User: Which surface of the DNA ligase 4 BRCT domain from Yarrowia lipolytica does this antibody Fv cover?

Target: PKGMLFYGKKVYMSTSNMDTVALETQFRAYDALRCLQFGGANLVTDMKDLVVAVAKTEEEAKELRRVSSEQVFPFRVVSIKWVEESWKNGTVEIEDDYPL

Starting binder: VH: EVQLLESGGGLVQPGGSLRLSCAASGFTPGYYIESWVRQAPGKGLEWVSSISSYVDFTYYADSVKGRFTISRDNSKNTLYLQMNSLRAEDTAVYYCARIVLSESVSPDELDVWGQGTTVTVSS VL: QAVLTQPASLSASPGASASLTCTLRSGFNAGRPVIYWYQQKPGSPPQYLLRYKSDSVKQQGSGVPSRFSGSKDASANAGILLISGLQSEDEADYYCMILDGYIGVFGGGTKLTVL

Computed backbone of the complex, before any changes:
């Protein structure tokens, strides 16, 4: 069941400044957040022990990759499409297939 | 060009049920929201229900929550509204609409509305 | 209190301009949302006219004459539909709408009469 799709996975996705992105991206981001929540992800508010960060734009992805490179255990930076395809397919997609 | 065609309206007694259909012809590129919007006689437009594009989350106006169910059959390119426990205040013309959110689509492919189907709830 | 307020009616002469307002309730900022505009003639479904967020983010509907344009008035917290060079066929009801998430929020509509 999809309620366990992302179970235990520590995921970061910023909800700040949603109104600064294109309308389509904003709606896709809201959908992705709901998928992560209903799929049992551990949505975290800081970068410590993070496994995956979901970026809404290339600019956000660049900053997240910079932060990741400074961590003892770098996290993966993925696009919204990683969440969308994982949800559609009922299985967690490979993070490296979904860069920005 | 995309066209939307509603069907399934009619006369029904209070407490009855109807299922509305919205058949789409053609393809809407980009990201869009599928919605049902109604208009009671002599009144303005009222949003009823929406379904999200990629993940099928559903949303309802408080006035219909628990009584109406929106659904989609992608193989038939058809949106549905199942209406149960109908009340006189549900009497309206029901439109389906696709609200396109993508910014780089051609003008022909922007927001499309159907012609409407009439639901009359009367004893 | 209604989220979007439109005057119930407006009259203007052929050839003149009409400025239809869509005022957002206190607590909303008209500068943020995309404001959608629809025209509805008696017995017909609503027809998409245009949507406007800013001068750089706006889209006109197919076949909608350029004399229809959108703007915003920050001091009035309102969206504006401007119709210039009014013609008799512009007589119709006009609705504004914003998306609050997946929920469409409509104004009450303005009946435009061209006398």
């Amino acid at each position: 069941p999809k309620g366990m799709l992302f179970y235990g996975k520590k995921v970061y996705m910023s909800t700040s400044n949603m109104d600064t992105v294109a309308l389509e991206t904003q709606f896709r981001a809201y959908d992705a957040l709901r998928c992560l929540q209903f799929g049992g992800a551990n949505l975290v508010t800081d970068m410590k022990d993070l496994v995956v960060a979901v970026a809404k734009t290339e600019e956000e992805a660049k900053e997240l990759r910079r932060v990741s490179s400074e961590q003892v255990f770098p996290f993966r930076v993925v696009s919204i499409k990683w969440v969308e395809e994982s949800w559609k397919n009922g299985t967690v997609e490979i993070e490296d297939d979904y860069p920005l | 060009e995309v066209q939307l065609l509603e069907s399934g309206g009619g006369l029904v007694q209070p407490g009855g049920s109807l299922r509305l259909s919205c058949a789409a012809s053609g393809f809407t590129p980009g990201y869009y929201i599928e919605s049902w919007v109604r208009q009671a006689p002599g009144k303005g437009l009222e949003w009823v229900s929406s379904i999200s594009s990629y993940v099928d989350f559903t949303y309802y106006a408080d006035s219909v929550k628990g009584r109406f169910t929106i659904s989609r059959d992608n193989s038939k390119n058809t949106l549905y509204l199942q209406m149960n426990s109908l009340r006189a205040e549900d009497t309206a013309v029901y439109y389906c609409a696709r609200i396109v959110l993508s910014e780089s689509v051609s003008p022909d492919e922007l927001d499309v509305w159907g012609q409407g189907t009439t639901v009359t709830v009367s004893s | 209190q209604a989220v979007l307020t439109q005057p119930a009616s407006l009259s203007a002469s052929p050839g003149a301009s009409a400025s239809l307002t869509c005022t957002l309730r206190s607590g909303f900022n008209a500068g943020r949302p995309v404001i959608y505009w629809y025209q509805q003639k008696p017995g017909s479904p609503p027809q998409y006219l245009l949507r406007y967020k800013s001068d750089s983010v706006k889209q006109q509907g197919s076949g909608v004459p350029s004399r229809f344009s959108g703007s915003k008035d920050a001091s009035a917290n309102a969206g504006i539909l401007l119709i210039s060079g009014l013609q008799s066929e512009d007589e119709a009801d006009y609705y504004c709408m914003i998306l609050d998430g997946y929920i469409g929020v409509f104004g009450g509509g303005t009946k435009l009469t061209v006398l």

Reply: It covers a mostly helical face, where hydrophobic Leu23, Phe27, Cys35, Phe38 and Trp87 lie among charged Asp19, Glu24, Arg28, Asp31 and Arg34. All structures and binding effects here are predictions, so experiments might show otherwise.

Binder residues carry H: for the heavy chain or L: for the light, and target residues have no prefix. Numbering is sequential along each chain. Each candidate is built on, and compared with, the incumbent, the best design so far.

User: H:Ile33 in CDR-H1 rests against Phe27. Does H:I33T leave binding unchanged?

Reply: No, predicted binding drops sharply, and no reliable pose emerges. Threonine is probably too polar for this aromatic contact.

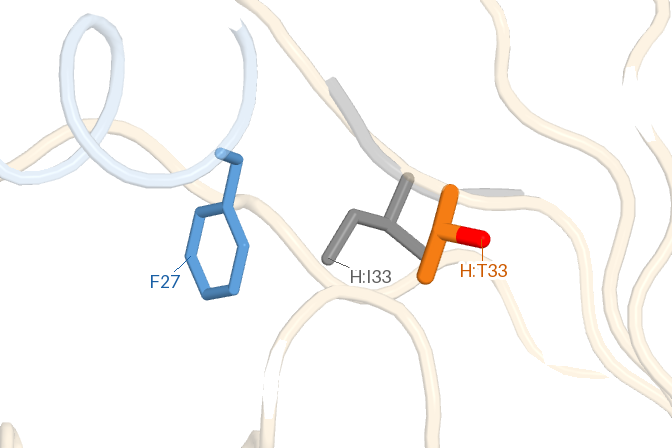
H:I33T beside Phe27, with the old side chain gray, the new one orange and target residues blue. Here and below, any dashes link polar atoms that lie close in one sampled model; the text follows the consensus of the predictions, so the two can differ.

User: H:Leu101 in CDR-H3 nestles against Leu23, Glu24 and Phe27. Is H:L101R affinity-enhancing, affinity-reducing or affinity-neutral?

Reply: Strongly affinity-reducing in the prediction, with no dependable pose. A long, charged side chain likely suits this largely nonpolar spot poorly.

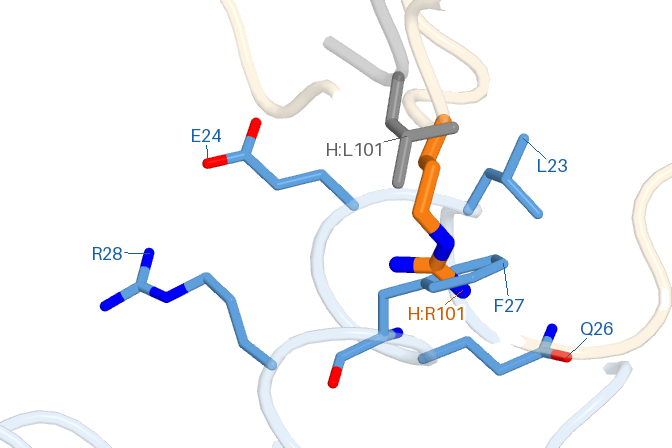
H:L101R laid onto the incumbent's pose, near Leu23, Glu24 and Phe27.

User: L:Arg32 in CDR-L1 forms a salt bridge with Asp19. Does L:R32K strengthen or weaken the complex?

Reply: It is predicted to do neither, so the incumbent stays. Lysine keeps the bridge, suggesting that either positive group serves.

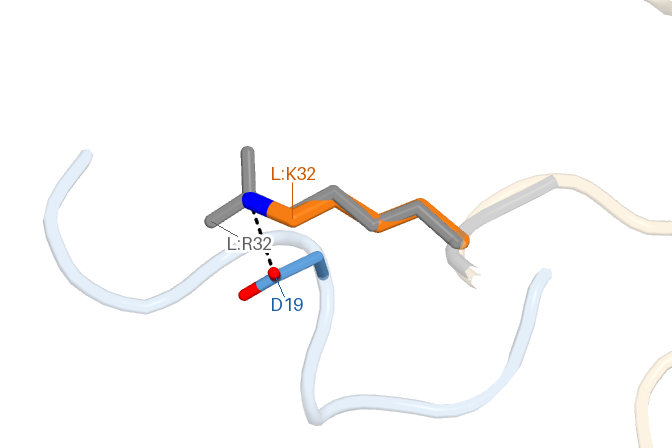
L:R32K beside Asp19.

User: Tell me whether H:L101N, at the leucine touching Leu23, Glu24 and Phe27, affects binding.

Reply: It seems to: modelled binding weakens greatly, and the pose is uncertain. Asparagine is uncharged and near leucine's size, which points to a need for hydrophobicity.

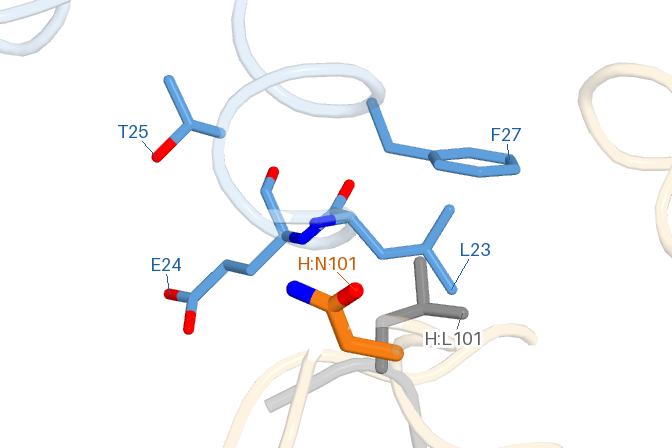
H:L101N laid onto the incumbent's pose, near Leu23, Glu24 and Phe27.

User: H:Val55 in CDR-H2 contacts Asp31, Cys35 and Trp87. Does H:V55F leave binding unchanged?

Reply: No, computed binding falls steeply. The binder cannot be placed reliably, perhaps because the rigid ring crowds this site.

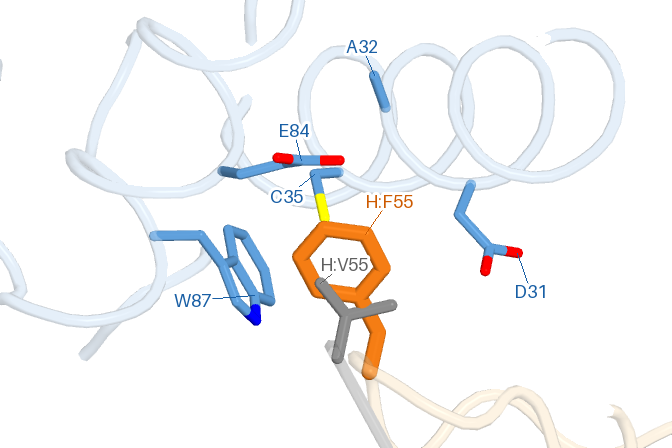
H:V55F among Asp31, Cys35 and Trp87.

User: Categorise H:V55S, which replaces the same valine against Asp31, Cys35 and Trp87.

Reply: Affinity-reducing, as predicted, with no trustworthy pose. Small, polar serine probably offers too little nonpolar surface.

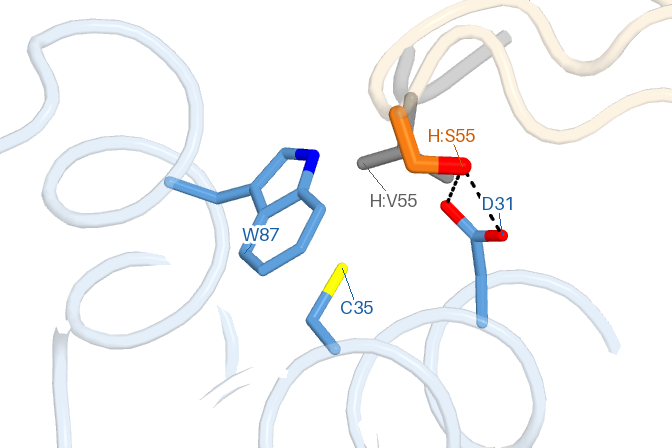
H:V55S among Asp31, Cys35 and Trp87.

User: Does H:V55K, facing those same three residues, strengthen or weaken the complex?

Reply: Neither, by prediction, so valine stays. Lysine keeps only the Asp31 contact, and H:Tyr54 loses its contact with Arg28. Its flexible carbon chain may supply surface that serine lacks without phenylalanine's crowding, though the contacts alone don't explain the tolerance.

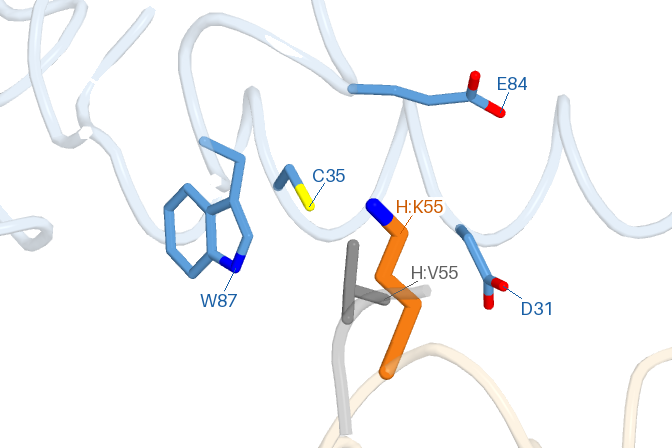
H:V55K with Asp31, Cys35, Glu84 and Trp87.

User: H:Phe57 in CDR-H2 lies against Arg34, Cys35, Phe38 and Trp87. Tell me whether H:F57D affects binding.

Reply: It seems to: predicted binding is far weaker, and the pose is unresolved. Aspartate likely gives up the ring's broad packing while bringing a charge onto a hydrophobic patch.

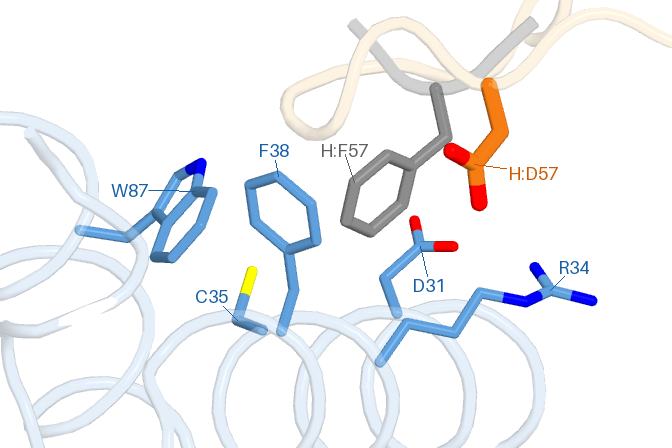
H:F57D with Arg34, Cys35, Phe38 and Trp87.

User: Does H:L101V, shortening the leucine that meets Leu23, Glu24 and Phe27, leave binding unchanged?

Reply: No, modelled binding goes down sharply, with no convincing pose. Hydrophobicity alone seems insufficient, and leucine's reach and shape probably matter too.

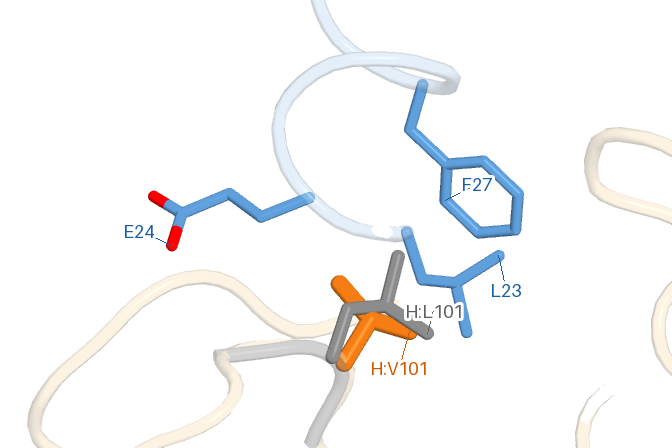
H:L101V with Leu23, Glu24 and Phe27.

User: Categorise H:I33V, at the isoleucine touching Phe27.

Reply: Affinity-neutral in the prediction, so isoleucine stays. Valine still reaches Phe27. Since valine and threonine have similar shapes, threonine's hydroxyl is the likely cause of their different outcomes.

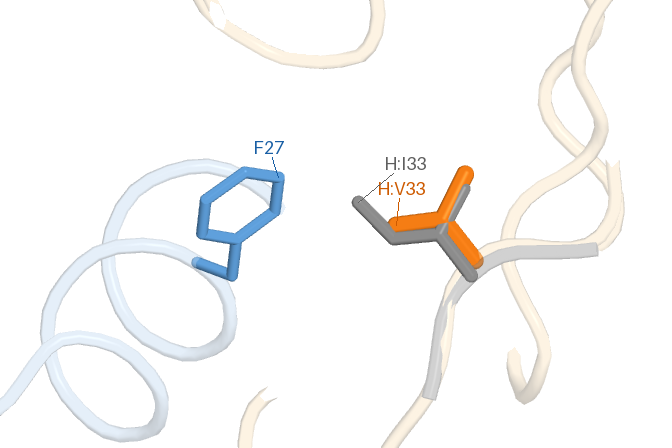
H:I33V beside Phe27.

User: H:Glu103 in CDR-H3 only grazes Ala22 and Leu23. Does H:E103F strengthen or weaken the complex?

Reply: It is predicted to weaken it greatly, leaving no reliable pose. Such faint contacts don't explain so large a loss.

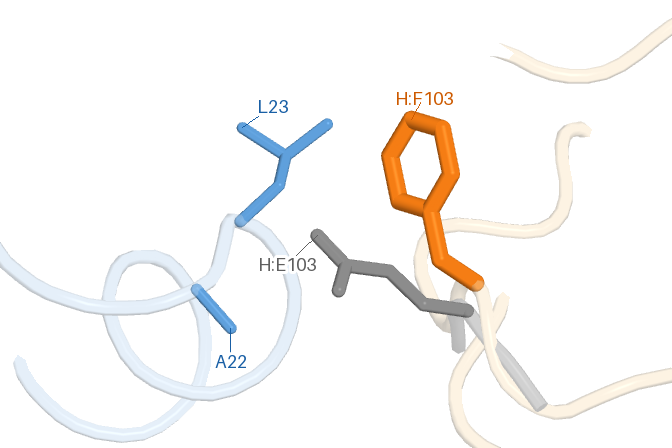
H:E103F near Ala22 and Leu23.

User: H:Tyr54 in CDR-H2 leans on Arg28, Glu84 and Lys88. Tell me whether H:Y54P affects binding.

Reply: It seems to: computed binding weakens severely, and placement is uncertain. Proline removes the aromatic ring and restricts the backbone, which may distort the loop.

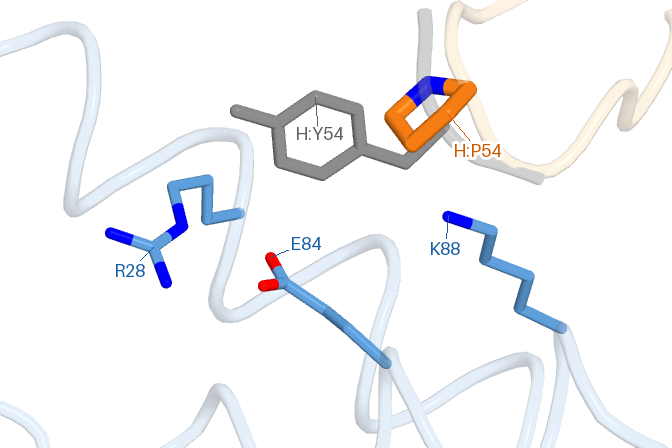
H:Y54P with Arg28, Glu84 and Lys88.

User: H:Ser102 in CDR-H3 hydrogen-bonds to Glu24. Does H:S102R leave binding unchanged?

Reply: Yes, predicted binding is about the same, so serine stays. Arginine forms a salt bridge with Glu24, H:Tyr31 gains a backbone hydrogen bond to Glu24, and H:Glu103 settles against Ala22, while H:Tyr54 loses Arg28. The cost of desolvating and ordering arginine may offset the gains.

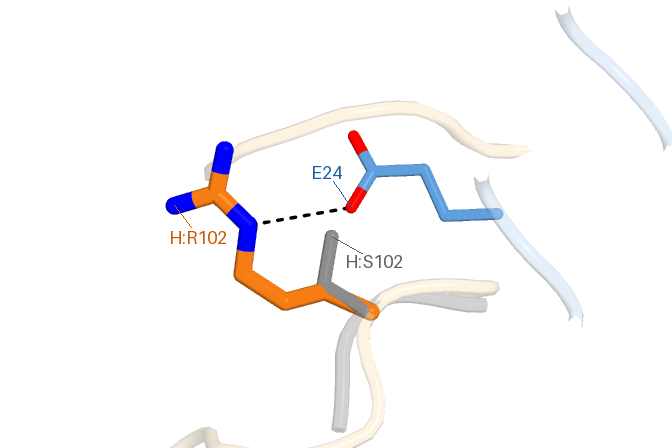
H:S102R beside Glu24.

User: Categorise H:L101K, at the leucine contacting Leu23, Glu24 and Phe27.

Reply: Strongly affinity-reducing, as modelled, with no settled pose. As with arginine, a positive charge near Glu24 apparently cannot replace leucine's fit.

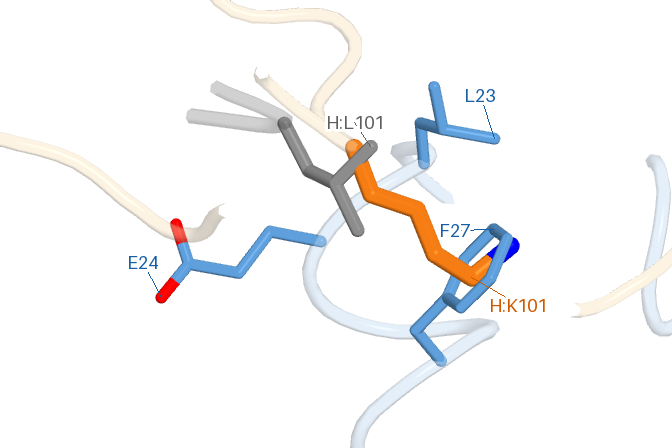
H:L101K laid onto the incumbent's pose, near Leu23, Glu24 and Phe27.

User: L:Val34 in CDR-L1 touches Leu23. Does L:V34Y strengthen or weaken the complex?

Reply: It is predicted to strengthen it, and this candidate becomes the incumbent. Tyrosine keeps the Leu23 contact, and H:Glu103 now rests there too. H:Tyr54 gains a hydrogen bond to Glu85 but loses Arg28. The larger side chain may cover Leu23 more fully.

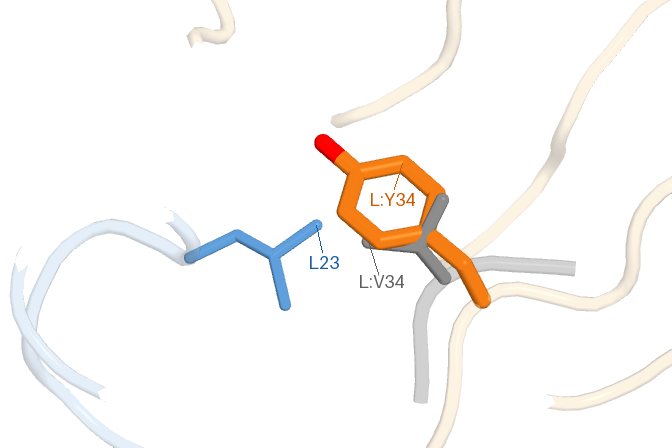
L:V34Y beside Leu23.

User: H:Val100 in CDR-H3 makes no consistent target contact. Tell me whether adding H:V100N affects binding.

Reply: It seems to: predicted binding improves greatly, giving a new incumbent with both changes. Asparagine itself only brushes Leu23. Elsewhere, H:Tyr54 gains packing against Phe27 and Arg28 and a backbone hydrogen bond to Asp31, while leaving Glu84. H:Tyr31 loses its packing against Glu24 and Arg28. The benefit may be indirect, through a loop shift that reseats the heavy chain.

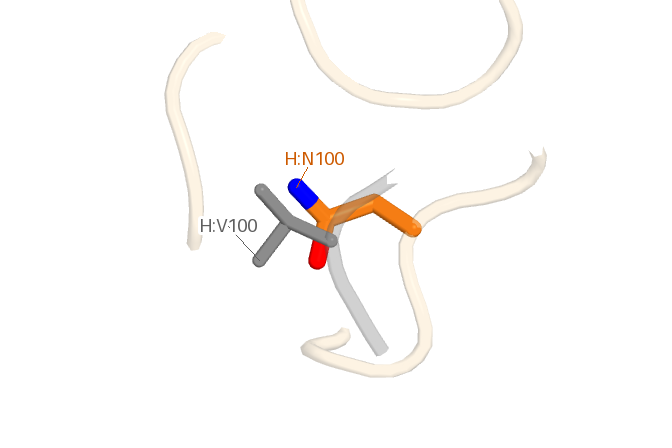
H:V100N, with no target residue close enough to draw.

User: H:Glu103 now sits against Leu23. Does H:E103Y leave binding unchanged?

Reply: No, modelled binding goes down, so glutamate stays. Tyrosine contacts Leu23 and hydrogen-bonds to its backbone, but H:Val55 loses Trp87. Both aromatic replacements here fare worse, so a ring may disturb how the binder sits.

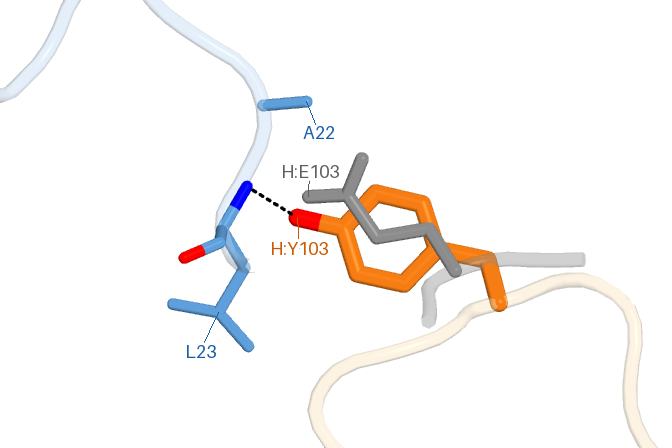
H:E103Y near Ala22 and Leu23.

User: Which design ranks highest overall?

Reply: The one carrying L:V34Y and H:V100N. Its predicted binding is far better than the starting binder's, with moderate confidence in the modelled interface.

Its sequence: VH: EVQLLESGGGLVQPGGSLRLSCAASGFTPGYYIESWVRQAPGKGLEWVSSISSYVDFTYYADSVKGRFTISRDNSKNTLYLQMNSLRAEDTAVYYCARINLSESVSPDELDVWGQGTTVTVSS VL: QAVLTQPASLSASPGASASLTCTLRSGFNAGRPYIYWYQQKPGSPPQYLLRYKSDSVKQQGSGVPSRFSGSKDASANAGILLISGLQSEDEADYYCMILDGYIGVFGGGTKLTVL

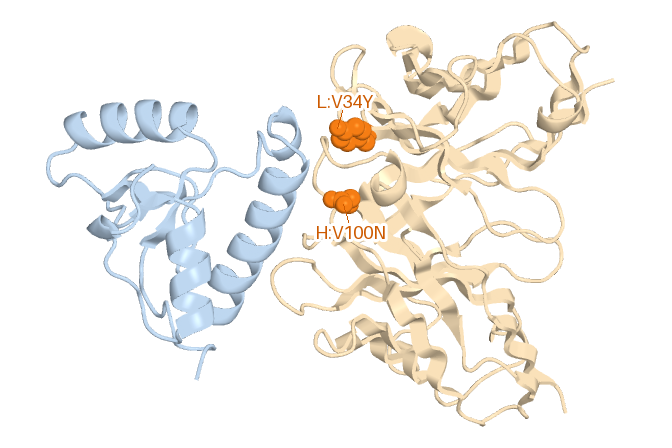
The whole final complex, with the target pale blue, the binder pale orange and the side chains from L:V34Y and H:V100N as orange spheres.

User: What does this target want from a binder?

Reply: The predictions favor well-fitted nonpolar cover over two patches. Around Leu23 and Phe27, they favor leucine at H:101, isoleucine or valine at H:33, and tyrosine over valine at L:34. Around Cys35, Phe38 and Trp87, they favor phenylalanine at H:57 beside valine at H:55, where lysine is also tolerated. H:Tyr54 lies between the patches, and asparagine is preferred to valine at H:100 despite scant contact.

Polar partners complete the interface, with arginine or lysine at L:32 for Asp19. H:Tyr59 hydrogen-bonds to Arg34 and L:Tyr102 to Asp31, though neither tyrosine is varied.

The predictions argue against charged, polar or shorter side chains at H:101, threonine at H:33, aspartate at H:57, phenylalanine or serine at H:55, proline at H:54 and aromatic rings at H:103.